# Side chain swaps in a minibinder for a TraR/DksA family regulator

The starting design is a 79-residue minibinder that lays its first and third helices against a TraR/DksA family transcriptional regulator from the Bacteroidota/Chlorobiota group. All structures and binding effects here are computed; none are measured.

Target: MGSAELKHQIEEEIKRTEALVTEYKEMSQPVSPDDAIGRISRMDAINNKSVTEAALRQAENKLASLKSVISNIDSPDFGICVSCKQPIPIGRILIRPESQRCVNCAR

Starting binder: SDLFDALEDLEDAMDKVFDMMMKKEPPEKIREQMKATQKKMREVREELEAAAGSGSGKALMLMFEEKADLFNDEMKQVN

Predicted structure:
């Protein structure tokens, strides 16, 4: 796989993840006292915010990891499992950029 | 919680396809895993659509769609 094609795939995933972070930030607006019209409605809003904030954190962590991945793209150990020293598939790098291990070693 | 677990299970299924392709396993076996993964994608989508009346369902649907787009893009690379 050519280095230019690999870099393009990582850049596209960065764009996709940035869009996701933006969407989650819009969904994570603070719950105000005026929005708590009923007890059940208030609890639903708090629960939804908690899930959305977890999703936001996960997306932000992924984005930071993807930026680290692309910054190391020319490294001789790029995409190599730190445990077994075998290549990590690009699909796994894109879906789990925080992992430095292949799926078999990460378990 | 159950939907988060379902999304993680889906990621694991996608990882398996990626690993099988890297290892150049027989095409028939890869197609079987791809079909199993696509079935899981439909099941997770249906669960998320059933939950779409909540804000947490909407957040998780966005997470699902990002994973689905990634998987579909990678499958195009293999023809």
């Amino acid at each position: 796989m050519g280095s230019a094609e690999l870099k393009h795939q990582i850049e596209e995933e960065i764009k996709r993840t940035e869009a996701l972070v933006t969407e989650y930030k819009e969904m994570s607006q603070p719950v105000s006292p005026d929005d708590a019209i009923g007890r059940i409605s208030r609890m639903d809003a708090i629960n939804n915010k908690s899930v959305t904030e977890a999703a936001l954190r996960q997306a932000e962590n992924k984005l930071a990891s993807l930026k680290s991945v692309i910054s190391n793209i020319d490294s001789p150990d790029f995409g190599i499992c730190v445990s077994c020293k075998q290549p990590i598939p690009i699909g796994r790098i894109l879906i789990r950029p925080e992992s430095q291990r292949c799926v078999n070693c990460a378990r | 919680s159950d939907l988060f677990d379902a999304l993680e299970d889906l990621e694991d299924a996608m990882d398996k396809v990626f690993d099988m392709m890297m290892k150049k396993e027989p095409p028939e076996k890869i197609r079987e895993q791809m079909k199993a993964t696509q079935k899981k994608m439909r099941e997770v989508r249906e669960e998320l659509e059933a939950a779409a009346g909540s804000g947490s369902g909407k957040a998780l649907m966005l997470m699902f769609e990002e994973k689905a787009d990634l998987f579909n893009d990678e499958m195009k690379q293999v023809n």

On helix 1, the binder's Phe18 rests against target Pro89 and Gly91, while nearby acidic side chains pair with target Arg92 and Arg96. Helix 3 runs from target Asn48 past Tyr24 to Arg16, setting the binder's Leu70 against target Leu94 and Ile95. This design begins as the current lead.

1. Does Asp19Ser + Ser54Arg + Lys58Met give better affinity than the current lead has? No, predicted affinity is far poorer. Binder position 19 trades contact with target Val103 for a hydrogen bond to Asn104, Arg54 in the loop finds no lasting partner, and Met58 still meets target Met27. Helix 1 also loses contacts with target Ile95 and Arg96, a possible cause that cannot be pinned on one swap.

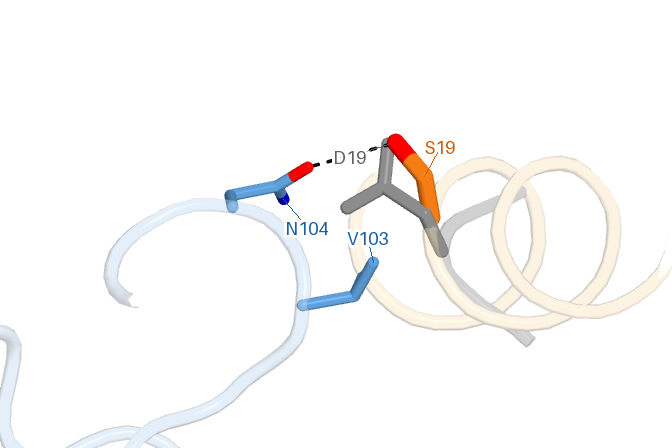
Asp19Ser near target Val103 and Asn104, with the old binder overlaid on the new pose: old side chain gray, new orange, target residues blue. Each close-up shows one of several predicted models, with close polar atoms joined by dashes; only those that persist from model to model count as bonds in the text.

2. Could Phe18Leu weaken the interaction? Yes, it is predicted to weaken it greatly. Leucine still touches target Pro89 and Gly91, but binder Met14 loses target Ile95. A branched side chain may be a poor substitute for a flat ring lying over proline and glycine.

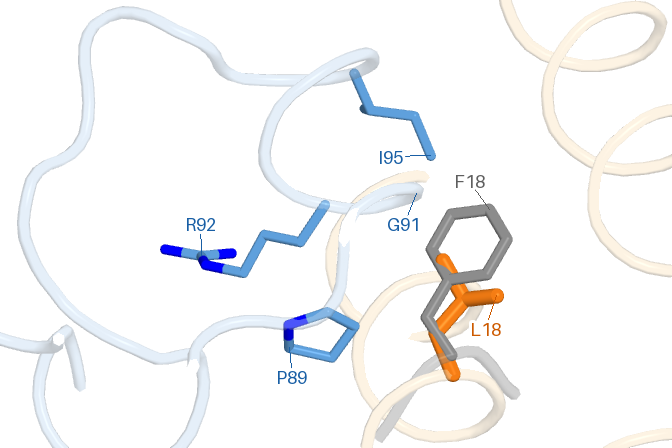
Phe18Leu beside target Pro89, Gly91, Arg92 and Ile95.

3. Is Ala59Leu + Glu66Met + Leu70Ala worse at binding than the current lead? Yes, far worse in the prediction. The variant cannot be placed reliably, so its contacts are unknown. The swaps enlarge a small residue against target Tyr24, remove the charge paired with target Lys62 and trim the leucine against target Leu94 and Ile95. Any of these could unseat helix 3.

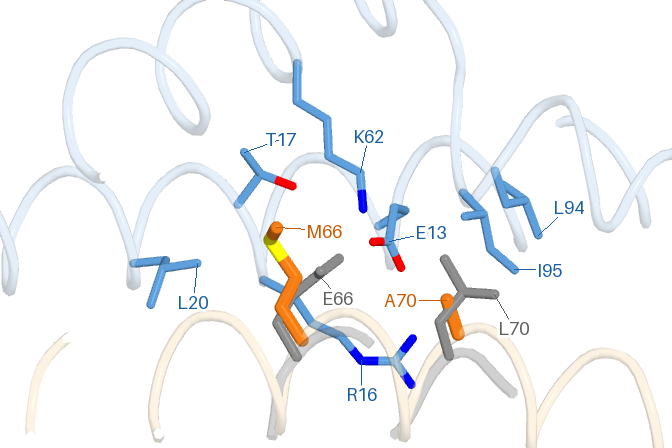
Glu66Met and Leu70Ala near target Arg16, Lys62, Leu94 and Ile95.

4. Imagine the current lead with only Lys58Arg changed: how would its affinity compare? Predicted affinity is roughly unchanged. Both long, positive side chains lean on target Met27 from helix 3, apparently doing the same job.

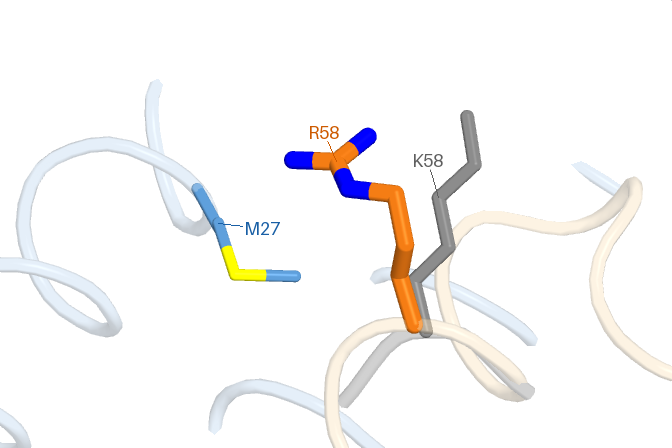
Lys58Arg beside target Met27.

5. Is Phe18Tyr an improvement for binding? No, it is a large predicted step backward, with no dependable bound structure. Tyrosine adds just a hydroxyl, so the site at target Pro89 and Gly91 may lack room or a polar partner for it. Together with the leucine result, this suggests a closely fitted ring.

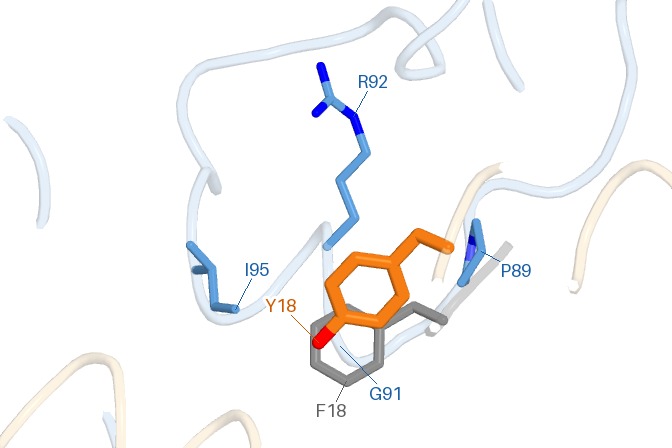
Phe18Tyr with target Pro89, Gly91, Arg92 and Ile95.

6. Does Phe4Ala + Glu11Pro + Lys23Asn show enhanced affinity? No, computed affinity is comparable. Binder position 4 lets go of target Val51, and position 23 loses a faint touch on target Asn104. Pro11 keeps contact with target Ile95 but cannot form a salt bridge to Arg96. The lost contacts seem dispensable, and helix 1 appears to tolerate proline, which usually strains helices.

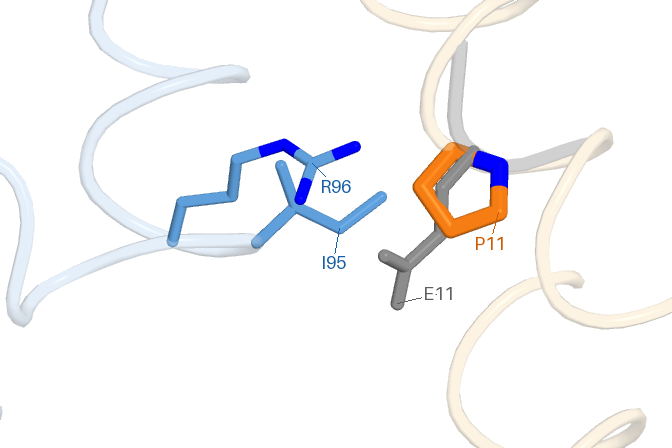
Glu11Pro beside target Ile95 and Arg96.

7. Does Ala59Gly + Met63Gln + Glu66Thr give this binder better affinity? No, predicted affinity is much poorer, and the binder's placement becomes uncertain. The original residues meet target Tyr24, Ala55 and Lys62, among others. Glycine and threonine may loosen helix 3, glutamine is more polar than methionine, and threonine cannot keep the salt bridge. Their separate effects are unknown.

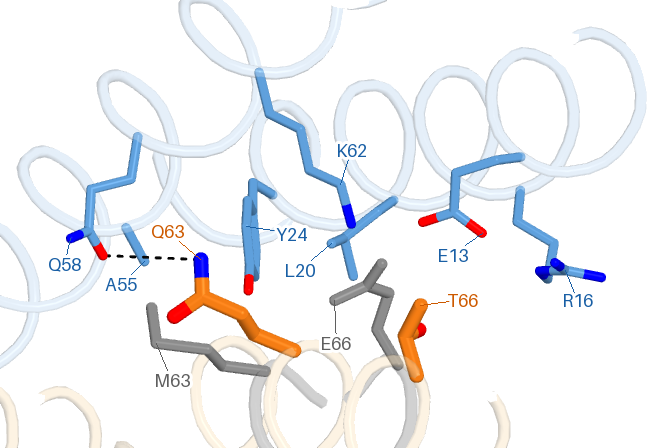
Met63Gln and Glu66Thr near target Arg16, Tyr24, Ala55 and Lys62.

8. Could Leu3Met + Gly55Thr + Ser56Ala weaken the interaction? Unlikely; it is predicted to strengthen it, and this variant becomes the current lead. Binder Thr55 settles against target Met27 and Asn48, which glycine only grazes. Ala56 gives up a side chain hydrogen bond to target Asn48 but keeps the backbone one, and Met3 makes no lasting contact. Elsewhere, binder Glu8 pairs with target Arg96. Fuller packing early in helix 3 may help, though no swap is tested alone.

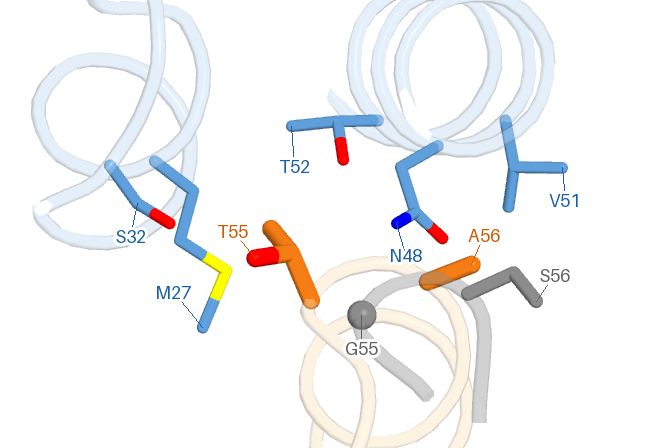
Gly55Thr and Ser56Ala near target Met27, Asn48, Val51 and Thr52.

9. Is Phe4Leu + Glu8Asp + Asp73Trp worse at binding than the current lead? Yes, it is modelled as worse. Binder Trp73 reaches target Met1, Gln9, Ile90 and Leu94 but forfeits the salt bridge to Arg16. The shorter Asp8 loses target Arg96, and Leu4 only brushes target Val51. The added nonpolar contact may not repay the lost charge pairs.

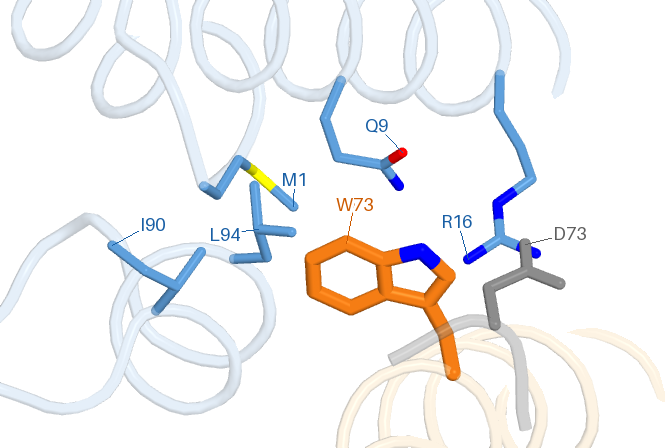
Asp73Trp among target Met1, Gln9, Arg16, Ile90 and Leu94.

10. Suppose the only change is Leu70Gln: how would affinity compare? It is predicted to be lower. Glutamine hydrogen bonds to target Arg16 and still meets Leu94, but loses Glu13 and Ile95. This partly hydrophobic patch probably prefers a nonpolar partner on helix 3.

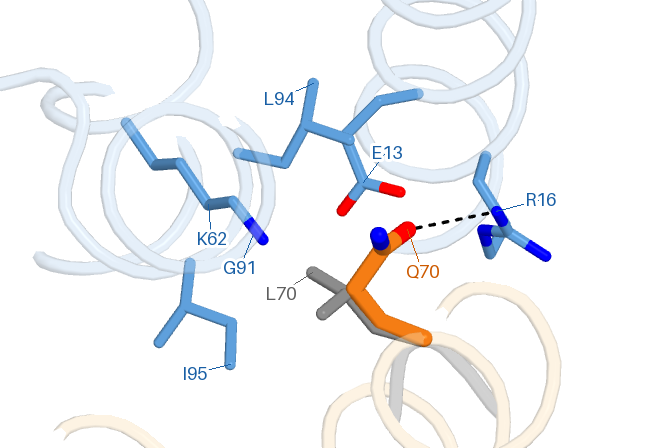
Leu70Gln near target Glu13, Arg16, Leu94 and Ile95.

11. Is Ala56Gln + Lys67Thr + Glu74Ala an improvement over the current lead? No, predicted binding falls sharply. Binder Gln56 keeps alanine's contacts with target Asn48 and Val51, and position 67 stays marginal. Ala74 loses a hydrogen bond to target Gln9 and most of the contact with Gly91, while binder Glu8 parts from target Arg96. These modest changes do not fully explain the drop.

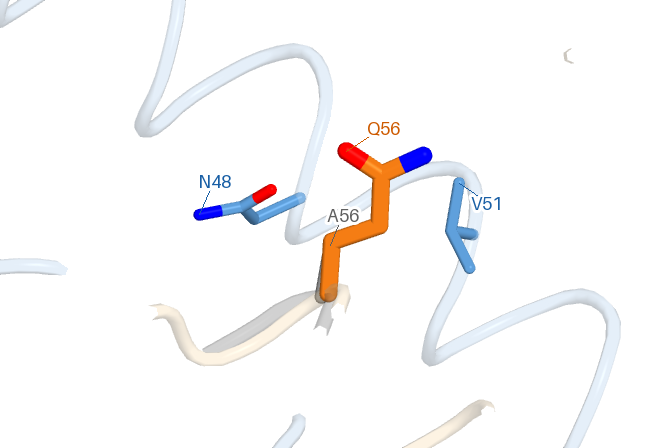
Ala56Gln beside target Asn48 and Val51.

12. Does Glu11Lys show enhanced affinity? Yes, predicted affinity is enhanced, making this the current lead. Lysine lies along target Ile95 and Arg96, replacing a salt bridge with neighboring positive charges, so the contacts do not readily explain the gain. Binder Glu8, Asp12 and Asp15 still pair with that arginine, which may be why both lysine and the earlier proline can do without the bridge.

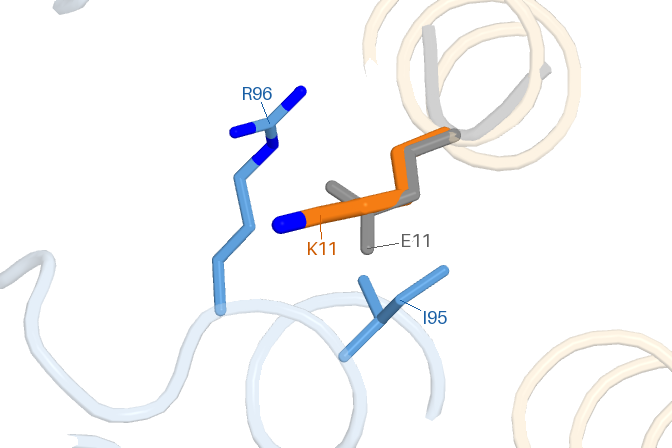
Glu11Lys beside target Ile95 and Arg96.

13. Does Phe18Tyr + Lys23Arg + Met63Thr give better affinity than the current lead has? No, computed affinity is far poorer, and no trustworthy complex emerges. Phe18Tyr is damaging alone in trial 5 and could suffice here. That obscures any effect of peripheral Arg23, or of shortening the binder's Met63 beside target Tyr24 and Ala55.

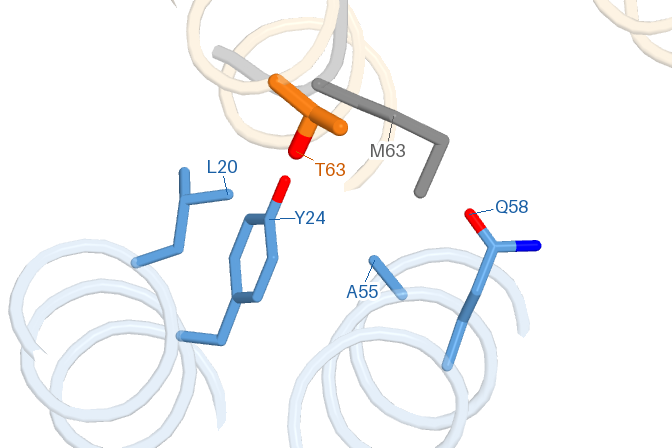
Met63Thr near target Leu20, Tyr24, Ala55 and Gln58, with the variant overlaid on the earlier design's pose.

14. Could Asp2Asn + Ser54Thr + Gln77Pro weaken the interaction? Unlikely; it is expected to stay similar. Binder position 2 has no regular partner, position 54 still skims target Asn48, and Pro77 drops a slight touch on target Gln9. Sitting at the fringes probably makes these positions forgiving.

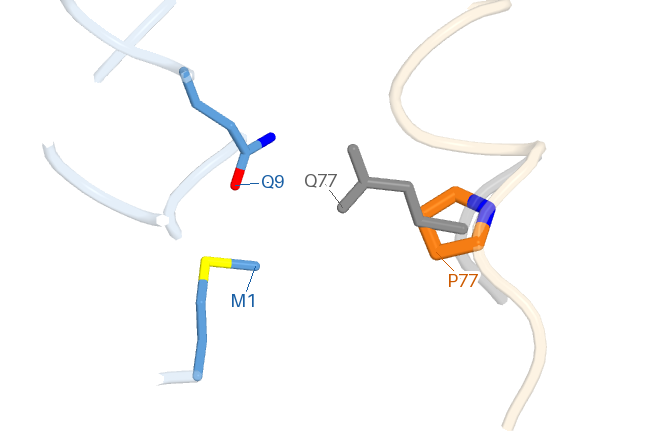
Gln77Pro near target Met1 and Gln9.

15. Is Leu70Ile worse at binding than the current lead? No, the two are predicted to be comparable. Isoleucine retains the contacts with target Glu13, Leu94 and Ile95. Set beside glutamine, it suggests that hydrophobic bulk matters more here than exact branching.

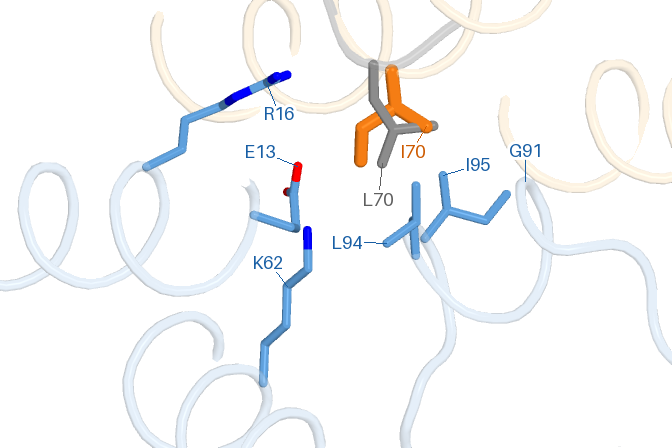
Leu70Ile near target Glu13, Arg16, Leu94 and Ile95.

16. Imagine Lys58Arg again, now on the current lead: how would affinity compare? Modelled affinity is about the same. Arginine makes fuller contact with target Met27, which lysine now hardly reaches, but that brings no evident benefit.

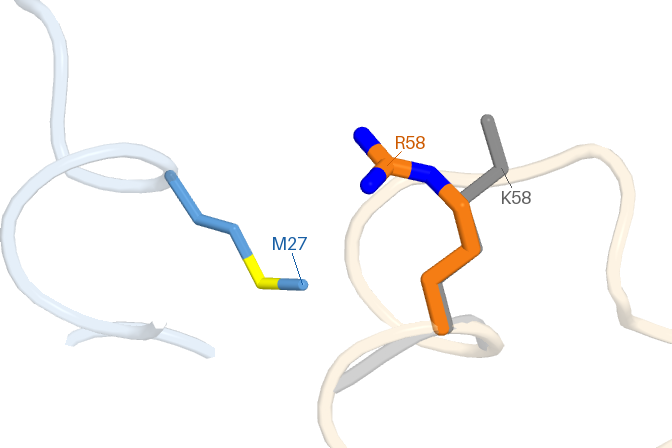
Lys58Arg next to target Met27.

The best design overall comes from trial 12 and carries Leu3Met + Glu11Lys + Gly55Thr + Ser56Ala. Its modelled interface is confident, and its predicted binding is far better than the starting design's.

Final binder: SDMFDALEDLKDAMDKVFDMMMKKEPPEKIREQMKATQKKMREVREELEAAAGSTAGKALMLMFEEKADLFNDEMKQVN

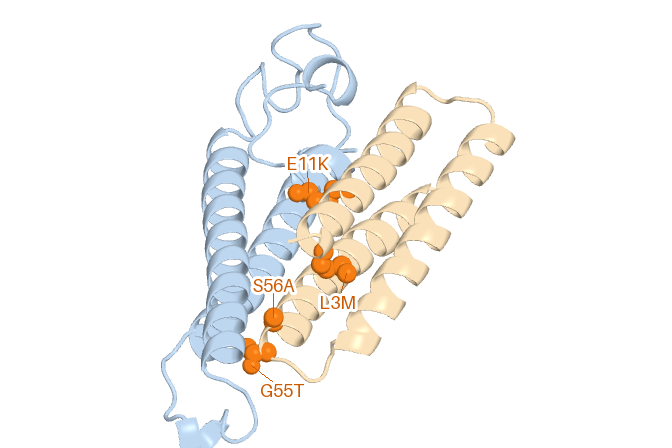
The final complex, with the target pale blue, the binder pale orange and side chains that differ from the start as orange spheres.

## What this target wants from a binder

On helix 1, the predictions favor phenylalanine at position 18 against target Pro89 and Gly91. The best design also holds acids at 8, 12 and 15 around target Arg96, yet lysine beats glutamate at 11.

On helix 3, they favor leucine or isoleucine at 70 against target Leu94 and Ile95. Evidence from combined swaps also supports Thr55 and Ala56 by target Asn48, Ala59 and Met63 by target Tyr24, Glu66 and Asp73 paired with target Lys62 and Arg16, and Glu74 by target Gly91. Binder positions 2, 58 and 77 accept the mild or peripheral changes in trials 4, 14 and 16.

The predictions argue against leucine or tyrosine at binder position 18, glutamine at 70, and reworking the middle of helix 3 with several swaps at once.